The target was the DUF2442 domain-containing protein of a Parachlamydiaceae bacterium.

Target sequence: MSSFRHRPLAKKVEFNEECMSVEFLDGRKIIVPLVYFPRLFQANERERADYVISGGGVGLHWESLDEDISVENLLLGFMDTDGHFSQSA

Starting nanobody, numbered sequentially along the chain: DVQLVESGGGLVNPGGSLRLSCAASGRTVSDLLNGWFRQAPGKEREFVVAIKGMIIIEDAVSLEGRFTISRDNAKNTVYLQINSLRPEDTAVYYCASADGGGLLYADDADYWDYWGQGTLVTVSS

Co-folded model of the target and the binder:
């Protein structure tokens, strides 16, 4: 049976040594390796923490890194057939 | 054309640990969405966790960090490590795979193409 889901809205972003975790308002958590986001992977802890949740949760923005991540695209798994993440989808 | 065979279920004491295995054939697990569901007696089948590539989505509230999905591409096998087992974890655990799609609807069983037959985990009360 299909369940109805609210659109994915980010509530909180956390980091550890290797991964970024995004918790959603609906109680799910997505865990993403930082190596998939080279600018975030190479950033220091201050730069990683310096983000803004935009559009009420639809996006994440790092001004100092010029990085934007669509929350919906993370869940859709926009790795193309070559294994690259699409940041602009 | 994908076959999934679960193993590793059994009877365990509360607080114990168990690793479930899902051996896949027909397709490479790295090309698929892989995940685990469970169905407790008298309940509907519920989403536990899924992995696509190196990205994991989980039901964070109910799992409380006790469940870890992993993959061994060389063995074409997906694992579910379950720690700090509780009686409410008693269920038939199903591995599943999907061709295509993303993690957005991973919690919806209707979006999964291939299913194992399930392995029973019983946590004594």
């Amino acid at each position: 049976m299909s369940s109805f889901r609210h659109r994915p809205l980010a509530k909180k972003v956390e980091f550890n040594e290797e991964c970024m975790s995004v918790e959603f308002l609906d109680g799910r958590k997505i865990i993403v390796p930082l190596v998939y986001f080279p600018r975030l992977f190479q950033a220091n802890e201050r730069e990683r923490a310096d983000y803004v949740i935009s559009g009420g949760g639809v996006g994440l923005h790092w001004e100092s890194l010029d990085e934007d991540i669509s929350v919906e695209n993370l869940l859709l798994g926009f790795m193309d057939t070559d294994g690259h993440f699409s940041q602009s989808a | 054309d994908v076959q999934l065979v679960e193993s590793g279920g059994g009877l365990v004491n509360p607080g114990g640990s168990l690793r479930l295995s899902c051996a896949a054939s027909g397709r490479t697990v790295s090309d698929l969405l892989n995940g685990w569901f469970r169905q407790a007696p008298g309940k509907e089948r519920e989403f536990v966790v899924a992995i696509k590539g190196m990205i994991i989505i989980e039901d964070a509230v109910s799992l409380e960090g006790r469940f870890t999905i992993s993959r061994d591409n060389a063995k074409n096998t997906v694992y579910l490590q379950i720690n700090s087992l509780r009686p409410e974890d008693t269920a038939v655990y199903y591995c599943a795979s999907a061709d295509g799609g993303g993690l957005l609807y991973a919690d919806d069983a209707d979006y999964w193409d291939y299913w194992g037959q399930g392995t029973l985990v019983t946590v004594s009360s």

All structures and binding outcomes described here were predicted by computation; none was measured.

The first candidate changed the binder's isoleucine 57 to tryptophan, at a CDR2 position that rested against target Arg28 and Leu75. It scored below the starting design and was dropped. The indole also reached target Phe24, Lys29 and Ile30, but binder Ile56 lost its packing with target Ile31, and binder Leu104 its backbone hydrogen bond to target Arg28. The bulky ring probably made room at its neighbors' expense.

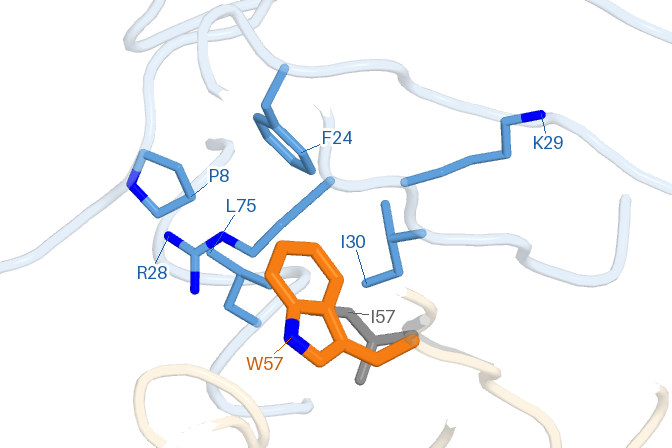
Isoleucine 57 (gray) to tryptophan (orange), with target residues including Phe24, Arg28 and Leu75 in blue. Here and below, any dashes link polar atoms that lie close in one sampled model; only those that persist from model to model count as bonds in the text.

In CDR3, leucine 103 was changed to methionine. The leucine lay against target Leu75, and their backbones were hydrogen-bonded. The change was predicted to be harmless, but was not kept. Methionine preserved both interactions, probably because it is similarly sized and nonpolar.

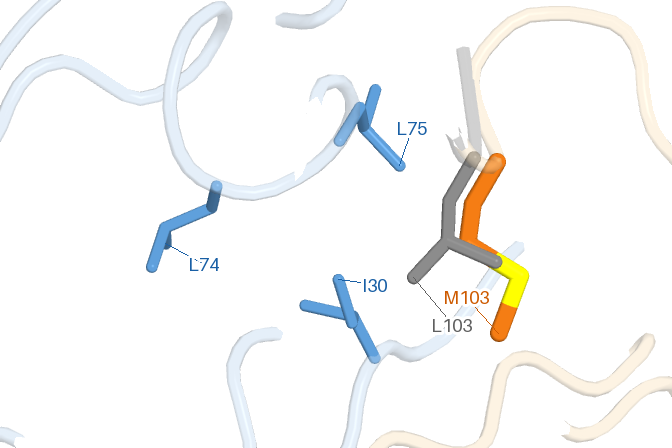
Leucine 103 to methionine, beside target Ile30, Leu74 and Leu75.

Next came glutamate 58 to tyrosine in CDR2, where the glutamate touched target Lys29 and shared a backbone hydrogen bond with it. This candidate scored far above the start and became the best design so far. Tyr58 kept the bond and leaned on target Ile31, a plausible hydrophobic match. Binder Val61 gained contact with target Glu23 and Lys29, and binder Glu64 with Lys29. These gains apparently outweighed lost packing at binder Ile56 and Ile57 and a lost backbone bond between binder Ala60 and target Gly27.

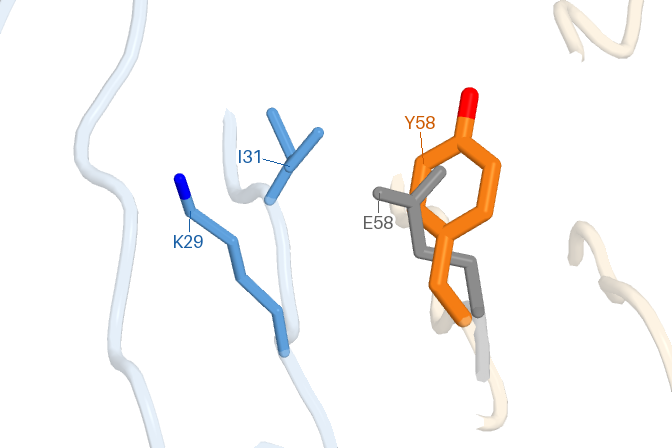
Glutamate 58 to tyrosine, with target Lys29 and Ile31.

Isoleucine 55, a CDR2 residue among target Ile30, Val32, Tyr36 and Phe85, was changed to valine. The candidate scored about level with the best design so far and was set aside. Valine lost only Phe85, suggesting that this contact contributed little.

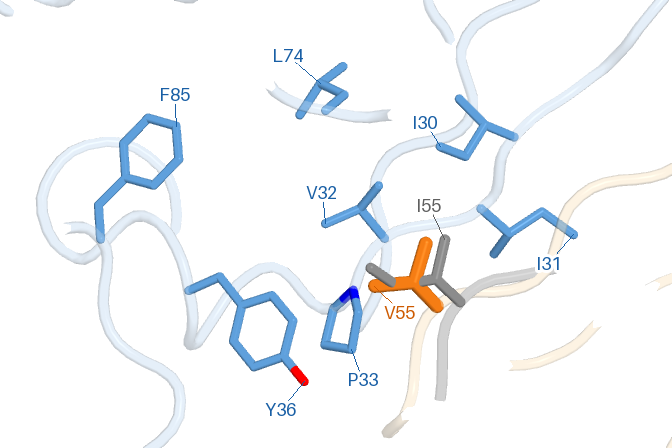
Isoleucine 55 to valine, among target Ile30, Val32, Tyr36 and Phe85.

Changing leucine 103 to lysine altered a residue that held target Leu75 through packing and a backbone bond. This was predicted to be very harmful. The binder could no longer be placed reliably; a charge may be poorly tolerated against this nonpolar surface.

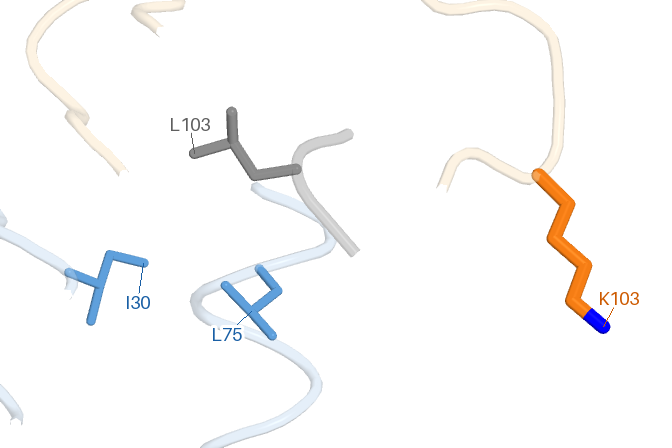
Leucine 103 to lysine, laid onto the earlier design's pose, near target Ile30 and Leu75.

Two CDR2 changes came together, isoleucine 56 to tyrosine and aspartate 59 to valine. The isoleucine shared a backbone bond with target Ile31, while the aspartate only grazed target Gly27 and Arg28. The pair scored far below the best design so far. Tyr56 met target Ile30 and Val32 but lacked the Ile31 bond, Val59 bonded to the backbone of target Lys29, and binder Asp107 gained a salt bridge to target Arg28. Disturbed backbone pairing was a plausible cause, though neither change could be blamed alone.

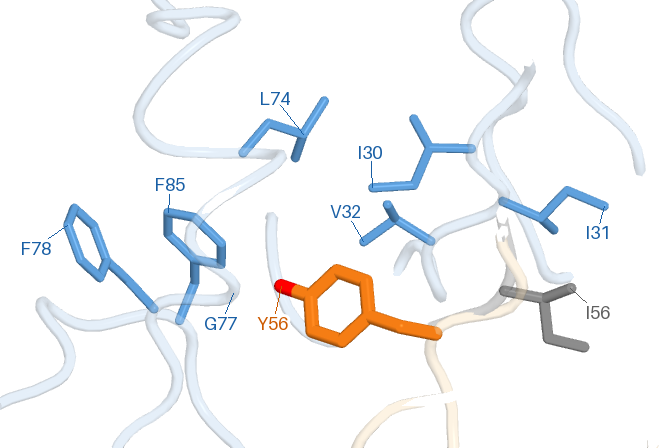
Isoleucine 56 to tyrosine, with the old binder laid onto the new pose, near target Ile30, Ile31 and Val32.

Isoleucine 57, by now only brushing target Phe24, Arg28, Lys29, Ile30 and Leu75, was changed to leucine. Predicted to be helpful, the change was carried forward. Leu57 settled against target Ile30 and Leu75. The gain probably came from shape, since leucine has the same volume but branches farther from the backbone.

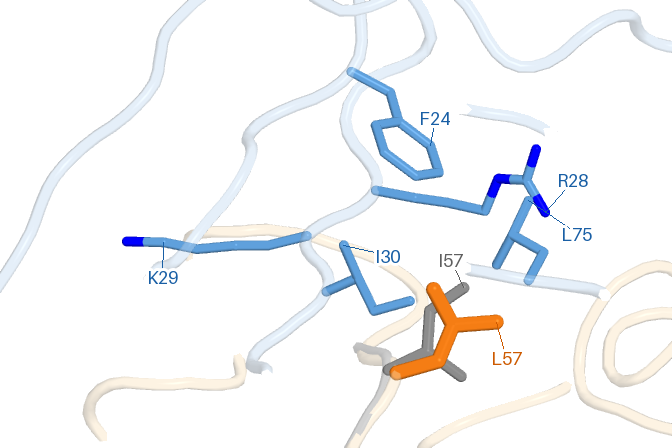
Isoleucine 57 to leucine, with target Phe24, Ile30 and Leu75.

Leucine 103, still packed against and hydrogen-bonded to target Leu75, was changed to aspartate. The result scored below the best design so far. The binder shifted, Asp103 merely skimmed target Met79, and binder Leu104 also lost its backbone bond to Leu75. As with lysine, charge seemed ill suited here.

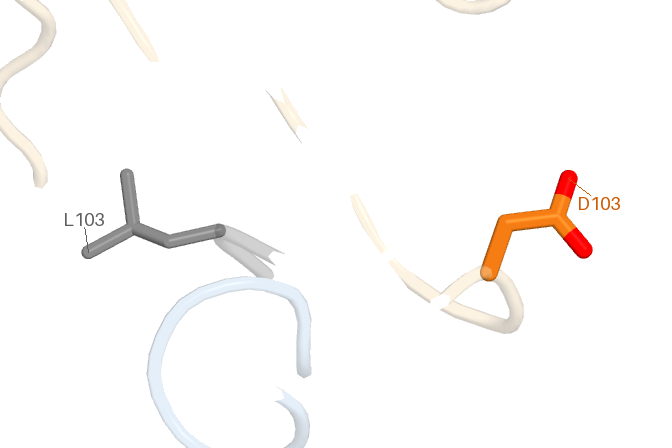
Leucine 103 to aspartate, with the old binder laid onto the new pose.

In CDR3, aspartate 108, which touched target Ser3, was changed to leucine. The candidate scored about the same as the best design so far and was not retained. Leucine met target Met1 instead, and trading contacts near the chain's end seemed to matter little.

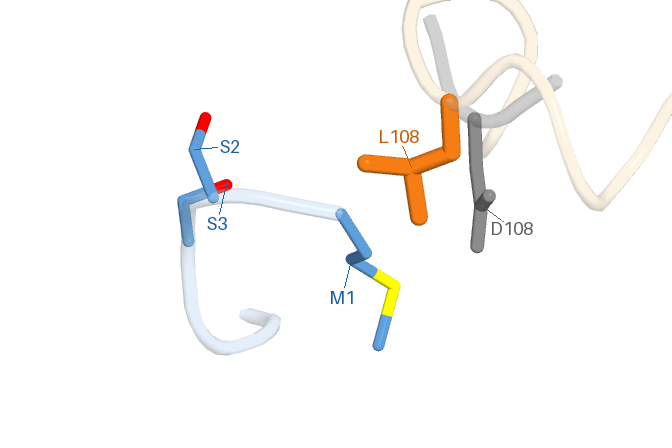
Aspartate 108 to leucine, beside target Met1, Ser2 and Ser3.

Leucine 57 to arginine replaced the side chain lying against target Ile30 and Leu75. It scored far below the best design so far and gave no dependable model of the complex. A long, charged side chain probably could not be buried between these hydrophobic residues.

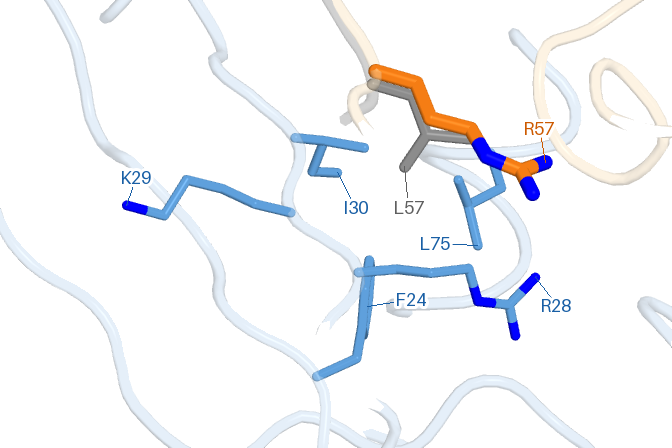
Leucine 57 to arginine, with target Arg28, Ile30 and Leu75.

Another candidate changed leucine 104 to methionine. This CDR3 leucine contacted target Glu72, Leu75 and Leu76 and bonded to the Leu75 backbone. The change was predicted to be harmless and was not adopted. Every interaction survived, suggesting that either long nonpolar side chain would serve.

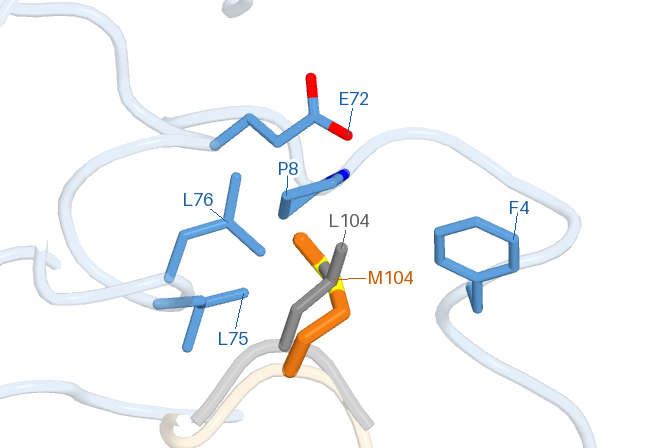
Leucine 104 to methionine, with target Glu72, Leu75 and Leu76.

Isoleucine 55 to phenylalanine in CDR2 was paired with glycine 102 to asparagine in CDR3. The isoleucine contacted target Ile30, Val32 and Tyr36; the glycine scarcely reached target Leu75 and Leu76. This candidate scored above the best design so far and replaced it. Phe55 nestled among target Val32, Pro33, Tyr36, Phe37, Leu74 and Gly77, Asn102 met target Leu76, and binder Asp107 gained a salt bridge to target Arg28. The ring plausibly filled an aromatic-lined pocket, but neither change was tested alone.

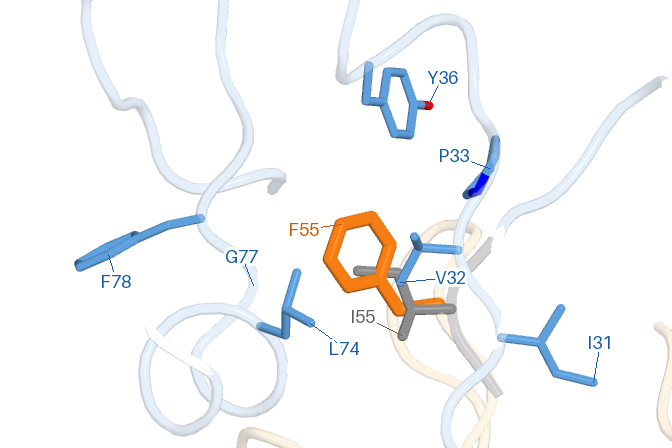
Isoleucine 55 to phenylalanine, among target Val32, Pro33, Tyr36 and Leu74.

Aspartate 107 in CDR3, salt-bridged to target Arg5 and Arg28, was changed to asparagine. This was predicted to be harmless, though the aspartate stayed. Asn107 hydrogen-bonded to Arg28, so a neutral polar contact apparently sufficed.

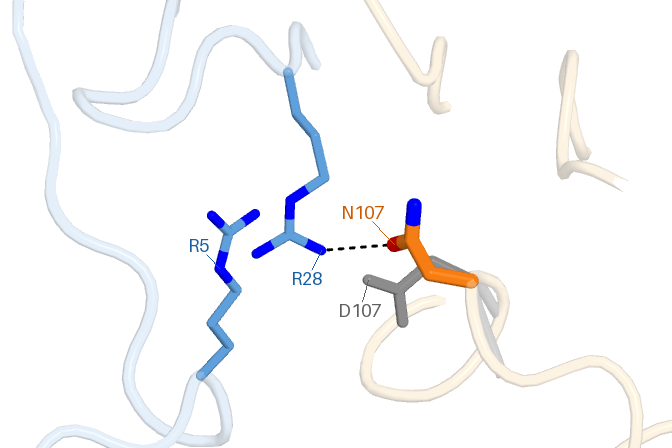
Aspartate 107 to asparagine, with target Arg5 and Arg28.

Methionine 54 to glycine in CDR2 accompanied asparagine 102 to serine. The methionine lay on target Pro33 and Tyr36, the asparagine on target Leu76. The pair scored about level with the best design so far and was not kept. Gly54 made little contact, Ser102 still met Leu76, and binder Leu103 gained contact with target Ile30. The methionine was perhaps dispensable, or its loss was offset.

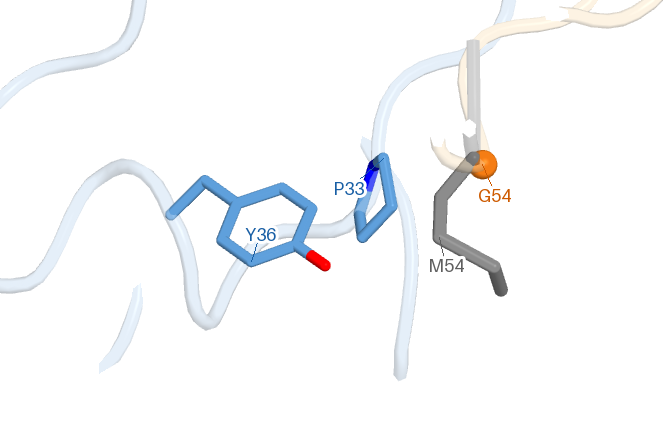
Methionine 54 to glycine, beside target Pro33 and Tyr36.

Tyrosine 58, resting on target Ile31 and backbone-bonded to target Lys29, was changed to leucine. The change was predicted to be harmless, but tyrosine was retained. Leu58 kept the bond, while both it and binder Glu64 lost their packing with Ile31. The earlier gain may therefore have owed more to removing glutamate than to adding a ring.

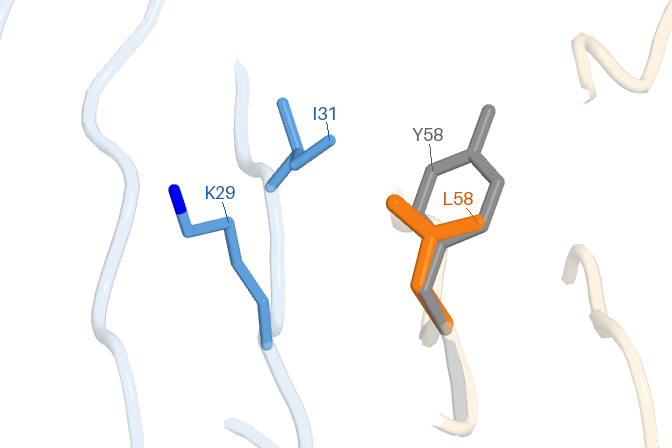
Tyrosine 58 to leucine, with target Lys29 and Ile31.

Asparagine 102 to proline was combined with leucine 104 to valine. The asparagine touched target Leu76; the leucine touched target Pro8, Glu72, Leu75 and Leu76 and bonded to the Leu75 backbone. Together the changes were predicted to be very harmful. Pro102 still met Leu76, but Val104 lost Pro8 and Glu72, and binder Phe55 lost target Phe37 and Gly77. Shorter reach, a stiffer loop or both may have been responsible.

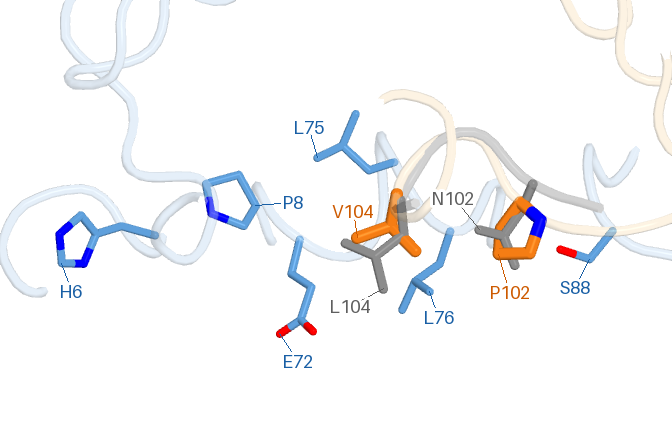
Leucine 104 to valine and asparagine 102 to proline, near target Pro8, Glu72, Leu75 and Leu76.

From the same starting contacts, asparagine 102 was changed to isoleucine and leucine 104 to serine. This candidate scored far below the best design so far. Ile102 stayed on target Leu76, whereas Ser104 hardly reached the target and lacked the backbone bond. Losing the long nonpolar side chain at 104 was a likely cause, although that change was not isolated.

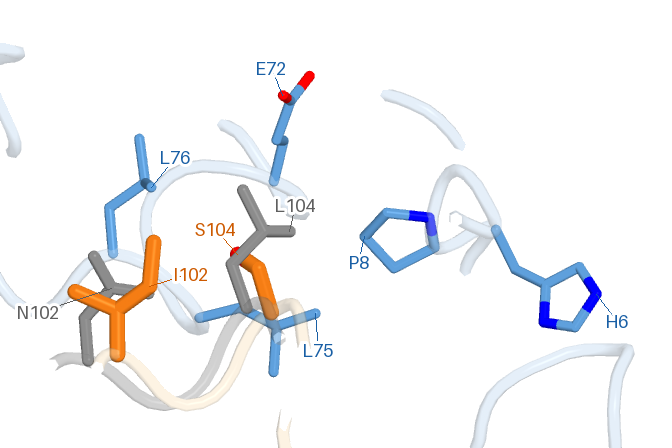
Leucine 104 to serine and asparagine 102 to isoleucine, near target Pro8, Glu72, Leu75 and Leu76.

The best design overall carried Phe55, Leu57, Tyr58 and Asn102, and scored far above the start with a confidently predicted interface.

Final sequence: DVQLVESGGGLVNPGGSLRLSCAASGRTVSDLLNGWFRQAPGKEREFVVAIKGMFILYDAVSLEGRFTISRDNAKNTVYLQINSLRPEDTAVYYCASADGGNLLYADDADYWDYWGQGTLVTVSS

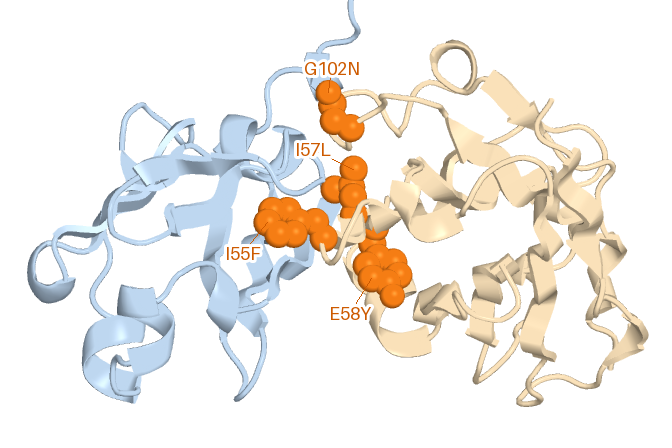
The final complex, with the target pale blue, the binder pale orange and the changed side chains as orange spheres.

The predictions favored a binder that hydrogen-bonded its backbone to the target's, from positions 56 and 58 to target Ile31 and Lys29, and from 103 and 104 to target Leu75. Around these bonds they favored well-fitted hydrophobic side chains: phenylalanine at 55 (introduced with Asn102), leucine at 57, tyrosine or leucine over glutamate at 58, and leucine or methionine at 103 and 104. Binder positions 54, 107 and 108 tolerated the changes tried. The predictions disfavored tryptophan or arginine at 57, either charge at 103, Tyr56 combined with Val59, and the paired changes that shortened residue 104 while placing proline or isoleucine at 102.